# Nanobody substitutions against a four-helix bundle copper-binding protein

The nanobody covered a mostly helical surface on a four-helix bundle copper-binding protein from Planctomycetaceae. This surface mixed leucines and isoleucines with charged and polar side chains, and a short loop lay at one edge. Nothing was assayed, and all structures and effects on binding are model predictions.

Target sequence: MKTLLAFCATLGLLMVTSTASAHTSPEDLAARCVGAVNGIVDRCQNAAADETQECLQKIRRLLAEGRERAARRVAADCIESATERTENCAKRINRICDECVDQLVSLGAPQLARRVNSACEDAISDLRSTLQRQKNAIRSAFGG

Starting nanobody: EVQLVESGGGLVQAGGSLRLSCVASGITIDDAFMAWYRQPPGNERDWVATIVGGSTYYADSVKGRFTVSRDNAKNTLYLQMNSLEPEDTATYYCWDFETGIWGQGTLVTVSS

Folding the sequences together gives this model.
């Protein structure tokens, strides 16, 4: 439909059809990358909170029954599970971050890639801090 | 379980066209953050194109020749490849940013 495109071009109002397949800004991609990483952090932090609550409930129940050796085994298993979860979350974040950084560099936006990488490093640091808090909470169930 | 299944690869003459499909299950692609990558024989994976929301992004080597799109009703991501060159020969993968899941790939061979 040749006349429709010519008519749209003369009006200057209908650039939308030609932009349907055009690039958008690397800034938008960087923001989406950070959003995806933050979403993973949120899900991992929620799982960590749930795991800690369940673990502490089991430990407290066993201690109330006078079963301290069994409670300490549960604590060790919980710490091992929390450590594994944290490492898996960090691996997933690193994979996504490597790809986002690569794409932003390919788009000629190395400063945006650096910002995304910094957000990724912060995200992994947050996960590791949460793991330490989980360990401390579990160990404190035994009277410190 | 999240799965991505690519199809539509094959042998094509230089200058030809192919459309690749990536059918997703276990996730909805409506506002998905997804990409196409390719791995030439004996080489590392290279980024091809990304779609997120209504925005698309392309590597310089494919701009103007390749178009990414999606069909939400079929939960399918597409890569339309036009003006194919022998250098486009690769296994093509789709990838989901949120889950980090890759498809198993579909081979495209462009003969001269």

Numbering is sequential along each chain rather than following an antibody scheme, and substitutions always refer to the binder.

At the start, the binder's CDR1 residue Phe33 and CDR2 residues Val52 and Tyr57 covered the target around Leu29 and Arg32. Framework Tyr37 hydrogen-bonded to target Glu99 and Gln103, and framework Trp47 lay against target Gln103, Ser106 and Leu107. CDR3 contributed Trp95, Phe97 and Glu98. This sequence was the first running best.

## Design 1: Phe33 to Trp, Thr56 to Ser, Phe97 to Leu

With Phe33 to Trp, Thr56 to Ser and Phe97 to Leu, computed binding went down. Phe33 had rested on target Leu29, Arg32 and Cys33, and Phe97 on target Cys100, while Thr56 only grazed the loop. Resizing both rings may have spoiled the fit, but the variant had no reliable pose to inspect.

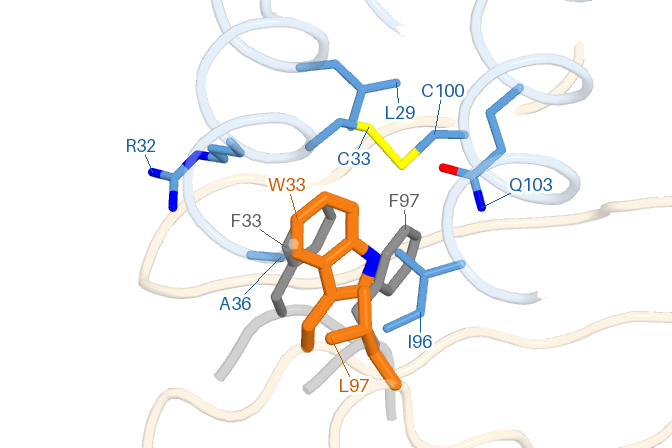
Phe33 to Trp and Phe97 to Leu near target Leu29, Arg32 and Cys100, with old side chains gray, new ones orange and target residues blue. Dashes in these pictures mark polar contacts in a single prediction; a bond that most other predictions lack is treated as absent in the text.

## Design 2: Phe33 to Leu, Ser55 to Asn

Phe33 to Leu with Ser55 to Asn gave a much poorer predicted binder. Leucine offered less surface than the ring to the patch around target Leu29, and Ser55 had only brushed target Thr24. The model could not place the variant with confidence, so the cause stayed open.

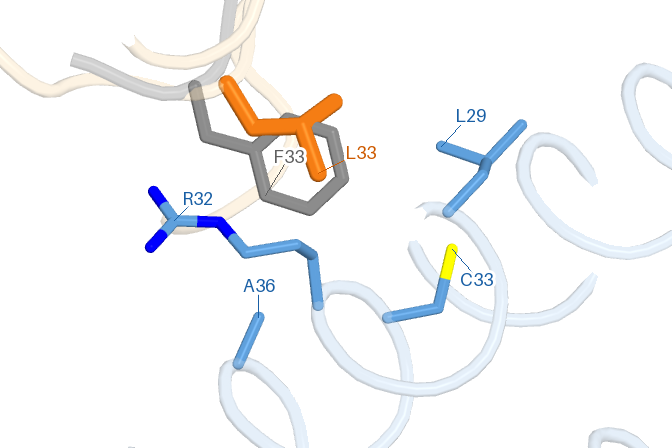
Phe33 to Leu beside target Leu29, Arg32 and Cys33.

## Design 3: Ala35 to Ile, Tyr57 to Leu

The calculation strongly disfavored Ala35 to Ile with Tyr57 to Leu. Tyr57 had spanned target Thr24, Ser25, Leu29 and Leu107, a broad area for leucine to cover. Isoleucine also added bulk where Ala35 had just reached target Gln103. No dependable pose emerged to test either explanation.

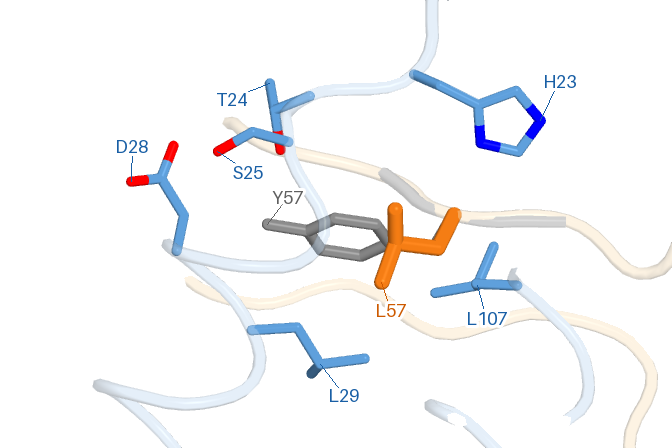
Tyr57 to Leu, overlaid on the earlier pose, near target Thr24, Ser25, Leu29 and Leu107.

## Design 4: Phe33 to Tyr, Ser55 to Gly, Tyr57 to Phe

Predicted affinity decreased with Phe33 to Tyr, Ser55 to Gly and Tyr57 to Phe. Both rings survived, but position 33 gained a hydroxyl near target Leu29 and position 57 lost one near the target loop. Glycine may also have loosened CDR2. The modelled complex was too uncertain to separate these effects.

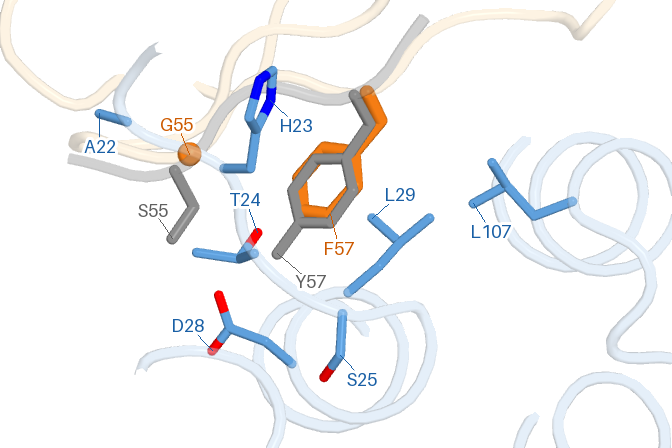
Tyr57 to Phe and Ser55 to Gly near target Thr24, Ser25 and Leu29.

## Design 5: Tyr57 to Ser, Glu98 to Trp, Gly100 to Gln

Tyr57 to Ser, Glu98 to Trp and Gly100 to Gln sent computed binding sharply down. They removed the ring covering target Leu29 and Leu107 and the carboxylate paired with target Arg43, and added a side chain near target Arg92 and Arg95. Any of these could have mattered, and the pose was unresolved.

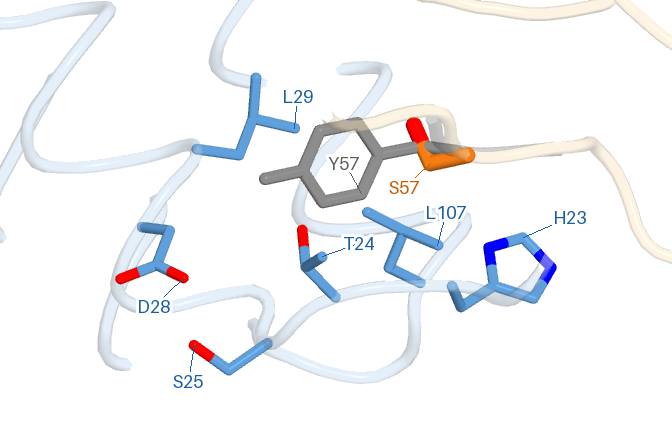
Tyr57 to Ser, overlaid on the earlier pose, beside target Thr24, Leu29 and Leu107.

## Design 6: Tyr57 to Trp, Phe97 to Ile

Predicted affinity increased with Tyr57 to Trp and Phe97 to Ile. Trp57 kept the tyrosine's packing against target Thr24, Leu29 and Leu107, reached target Asp28, and hydrogen-bonded to the target backbone at Thr24 and Ser25. An indole offers a broad nonpolar face and an NH donor, which plausibly suited leucines bordered by exposed backbone.

Ile97 traded the ring's contact with target Cys100 for target Ala36 and Ile96, and binder Glu98 gained a salt bridge to target Arg92. Neither substitution could be credited alone, and both were carried into the new running best.

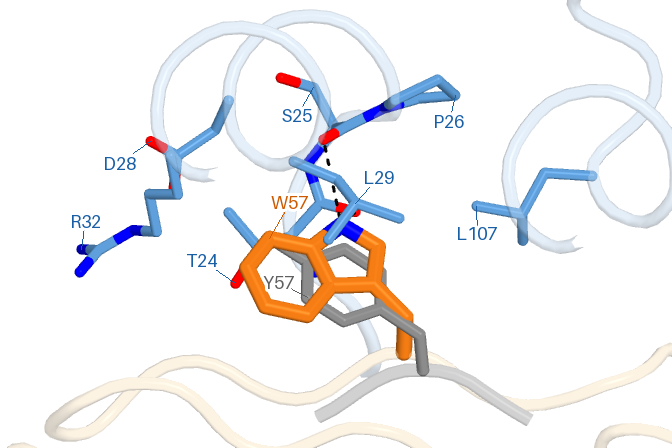
Tyr57 to Trp among target Thr24, Ser25, Asp28, Leu29 and Leu107.

## Design 7: Phe33 to Leu, Ser55 to Asn

On this new background, Phe33 to Leu with Ser55 to Asn was disfavored by the calculation. Leu33 held target Leu29 but lost Arg32 and Cys33. Ser55 had by now formed a hydrogen bond to target Arg32, whereas Asn55 merely skimmed target Asp28. Binder Glu98 also lost its bridge to target Arg92. New bonds from binder Asp31 to target Arg32 apparently did not compensate.

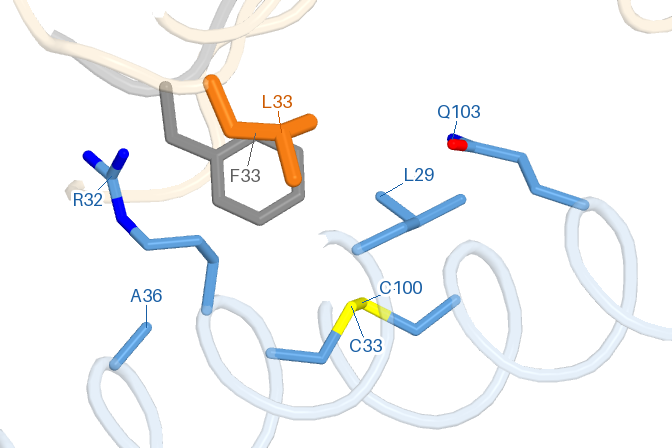
Phe33 to Leu with target Leu29, Arg32 and Cys33.

## Design 8: Ser55 to Phe, Trp57 to Asp

Computed binding went down with Ser55 to Phe and Trp57 to Asp. The nanobody adopted a different pose, in which Phe55 lay against target Thr24, Leu29, Gln103 and Leu107, partly replacing the indole. Asp57 sat near target Glu99 and Asp102. Repulsion between like charges and loss of the tryptophan's backbone hydrogen bonds probably both contributed.

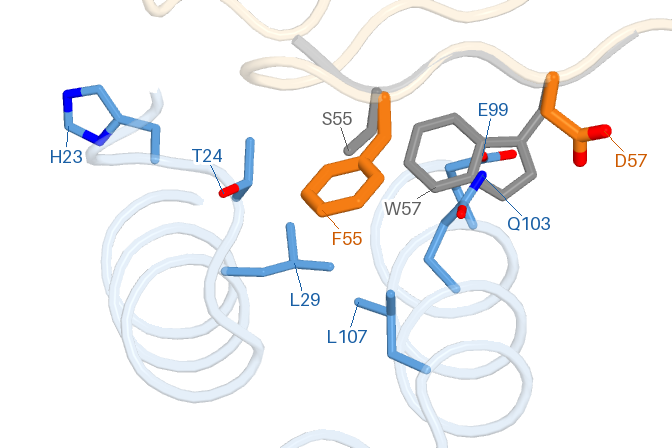
Trp57 to Asp and Ser55 to Phe, with the old binder overlaid on the new pose, near target Leu29, Glu99 and Leu107.

## Design 9: Phe33 to Lys, Ser55 to Gly, Thr56 to His

Phe33 to Lys, Ser55 to Gly and Thr56 to His made a far poorer predicted binder. Lysine brought positive charge toward target Arg32, and glycine removed the hydroxyl bonded to that arginine. Thr56 had been marginal to the interface. Repulsion was plausible, though no trustworthy pose supported it.

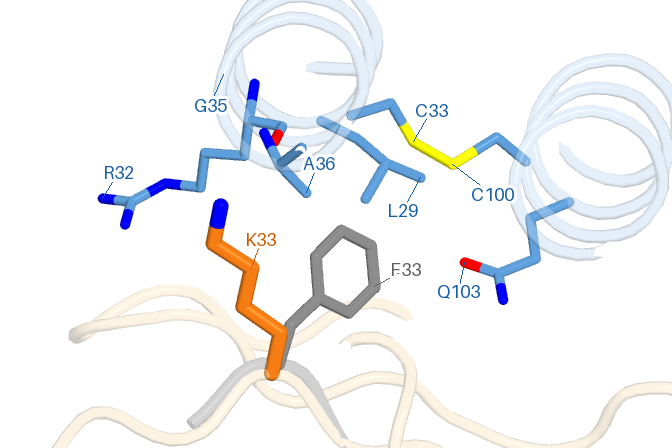
Phe33 to Lys, overlaid on the earlier pose, near target Leu29, Arg32 and Cys33.

## Design 10: Phe33 to Leu, Ser55 to Asn, Trp95 to His

The calculation favored Phe33 to Leu, Ser55 to Asn and Trp95 to His together. Trp95 had simply rested on target Glu99, whereas the smaller histidine also hydrogen-bonded to it. Leu33 packed only against target Arg32, and Asn55 gave up the serine's bond to that arginine. Binder Glu98 left target Arg43 and Arg92 to pair with Arg32 and touch Ala36, while binder Asp31 gained a backbone hydrogen bond to target Arg32.

Only His95 distinguished this sequence from design 7, so it accounted for the reversal, perhaps by giving the carboxylate a well-placed polar partner. All three substitutions entered the running best.

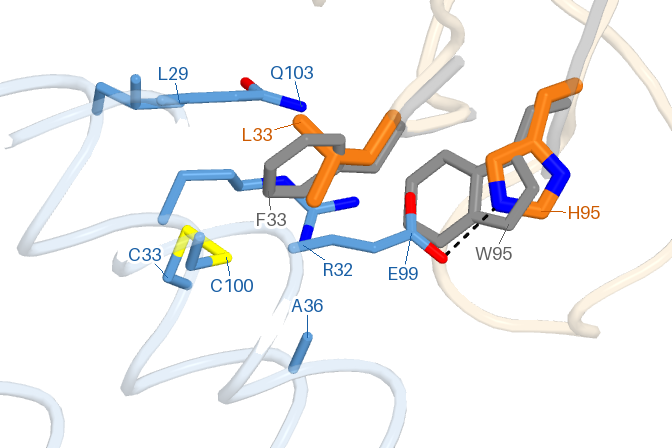
Phe33 to Leu and Trp95 to His beside target Arg32 and Glu99.

## Design 11: Ala32 to Phe, Gly100 to Leu

Predicted affinity decreased steeply with Ala32 to Phe and Gly100 to Leu. The small originals had lightly touched target Arg32 and Arg95, respectively. Bulky nonpolar groups may have crowded these charged sites or distorted the binder's loops, but the model found no convincing placement.

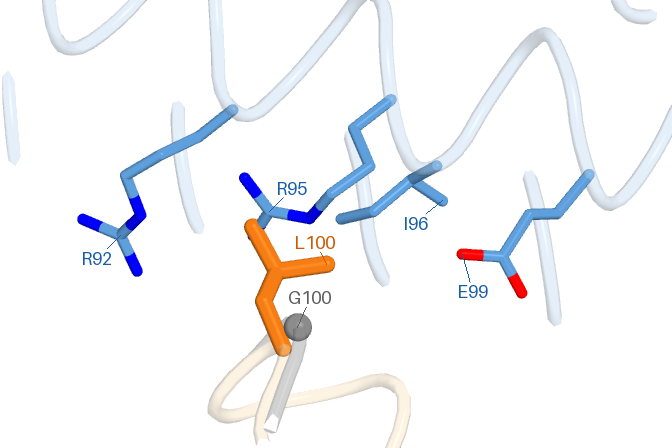
Gly100 to Leu, overlaid on the earlier pose, near target Arg92, Arg95 and Ile96.

## Design 12: Trp57 to Tyr, Ile97 to Phe

Restoring two starting residues, Trp57 to Tyr and Ile97 to Phe, drove computed binding far down. Tyr57 lacked the bonds to the target loop backbone and the contact with target Leu107. Phe97 kept target Ile96 and Glu99 and added Cys100 and Gln103, yet binder Asp31, Leu33 and Glu98 all lost hold of target Arg32, with Glu98 returning to target Arg43. The extra packing apparently could not replace those interactions.

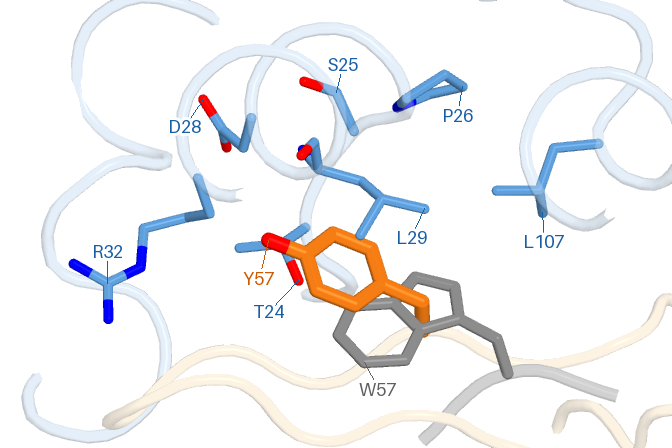
Trp57 to Tyr near target Thr24, Ser25, Leu29 and Leu107.

## Design 13: Asp31 to Gly, Val52 to His, Gly100 to Thr

Asp31 to Gly, Val52 to His and Gly100 to Thr yielded a poorer predicted binder. His52 added a hydrogen bond to the valine's packing on target Arg32, but Gly31 made no lasting contact and Thr100 stayed peripheral. Binder Glu98 lost its bridge to target Arg32, and binder Tyr37 its bond to target Glu99. These losses seemed to outweigh the gain.

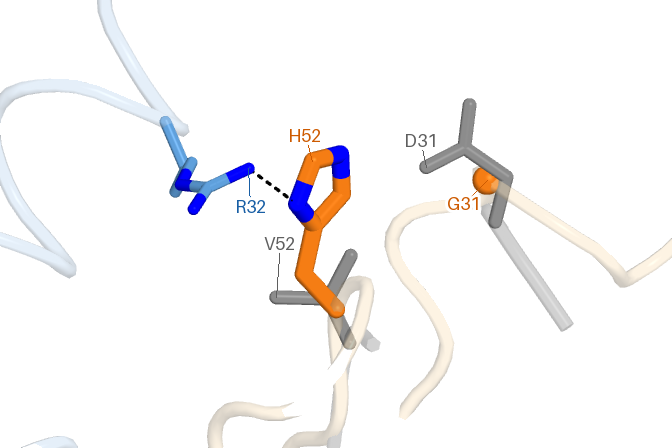
Val52 to His and Asp31 to Gly around target Arg32.

## Design 14: Leu33 to Glu, Val52 to Ile, Ile97 to Gly

Leu33 to Glu, Val52 to Ile and Ile97 to Gly were heavily disfavored by the calculation. The first two altered residues packed against target Arg32, and glycine removed the side chain covering target Ile96 and Glu99. Glutamate might have paired with the arginine, but no credible pose showed this.

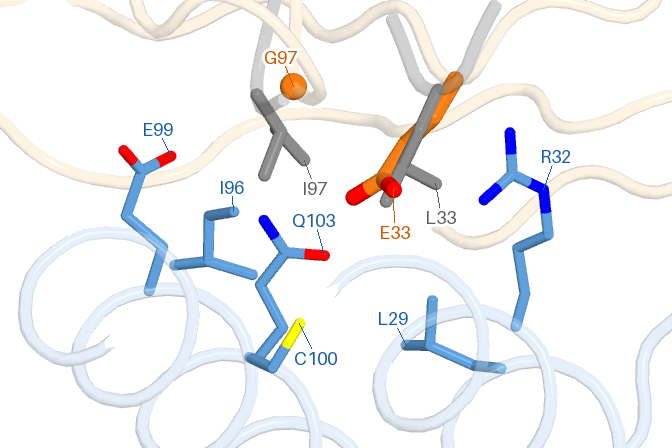
Leu33 to Glu and Ile97 to Gly, overlaid on the earlier pose, near target Arg32, Ile96 and Glu99.

## Design 15: Asn55 to Arg, Ile97 to Asn

Computed binding went down markedly with Asn55 to Arg and Ile97 to Asn. Asn55 had only skirted target His23, Thr24 and Asp28, whereas Ile97 had packed against target Ile96. A polar amide may have suited that nonpolar neighbor poorly, although the arrangement remained uncertain.

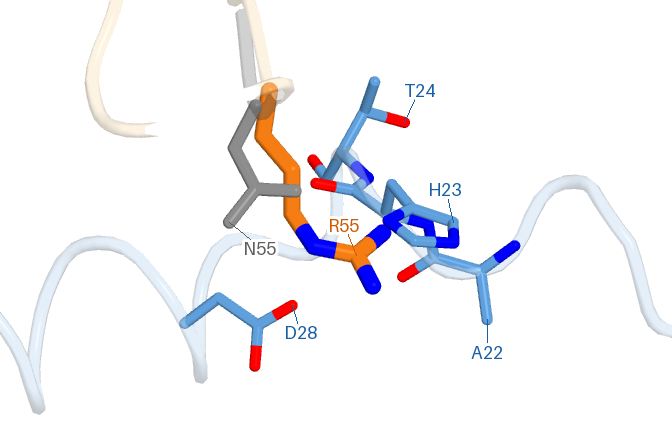
Asn55 to Arg, overlaid on the earlier pose, near target His23, Thr24 and Asp28.

## Design 16: Leu33 to Thr, Thr50 to Gln

With Leu33 to Thr and Thr50 to Gln, predicted affinity decreased greatly. Threonine offered less packing surface to target Arg32, and the longer glutamine may have overshot the hydrogen bond from Thr50 to target Gln103. Without a secure pose, neither idea could be checked.

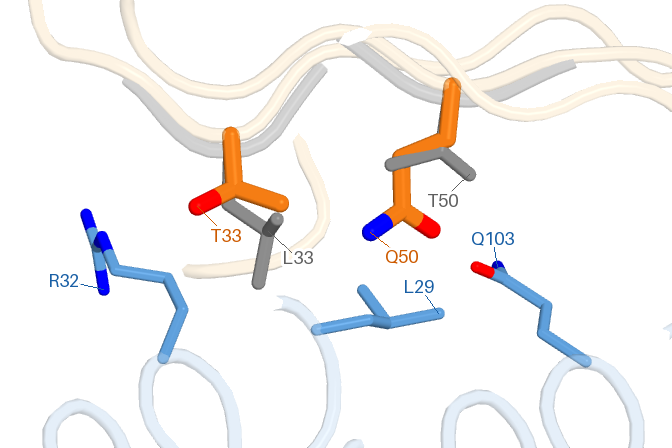
Leu33 to Thr and Thr50 to Gln, overlaid on the earlier pose, near target Arg32 and Gln103.

## What the predictions favor on this target

Design 10 was the overall best, a far better predicted binder than the start, with a confidently modelled interface. It carried Leu33, Asn55, Trp57, His95 and Ile97.

Final nanobody: EVQLVESGGGLVQAGGSLRLSCVASGITIDDALMAWYRQPPGNERDWVATIVGGNTWYADSVKGRFTVSRDNAKNTLYLQMNSLEPEDTATYYCHDIETGIWGQGTLVTVSS

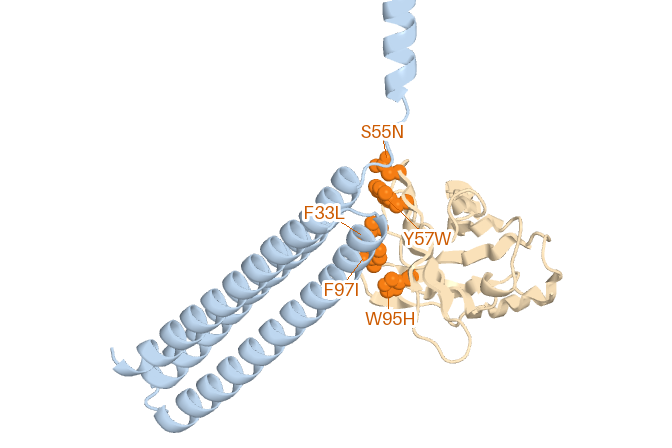
The final complex, with the target pale blue, the binder pale orange and side chains that differ from the start as orange spheres.

The predictions favor tryptophan at binder position 57, covering target Leu29 and Leu107 while bonding to the loop backbone. It was paired with isoleucine at 97, a branched nonpolar partner for target Ile96. At position 95 they favor histidine, which hydrogen-bonded to target Glu99, and Leu33 and Asn55 were favored only in its company.

Target Arg32 was best served by packing from binder Leu33 and Val52, a backbone hydrogen bond involving Asp31, and the negative charge of Glu98. Target Gln103 took hydrogen bonds from binder Tyr37 and Thr50 and packing from Trp47, although Tyr37 and Trp47 were never varied.

The calculations argue against small or acidic residues at binder position 57, glycine or a polar side chain at 97, charge at 33, and added bulk at 32, 35 or 100. Each came with other substitutions, so these cautions remain inferences.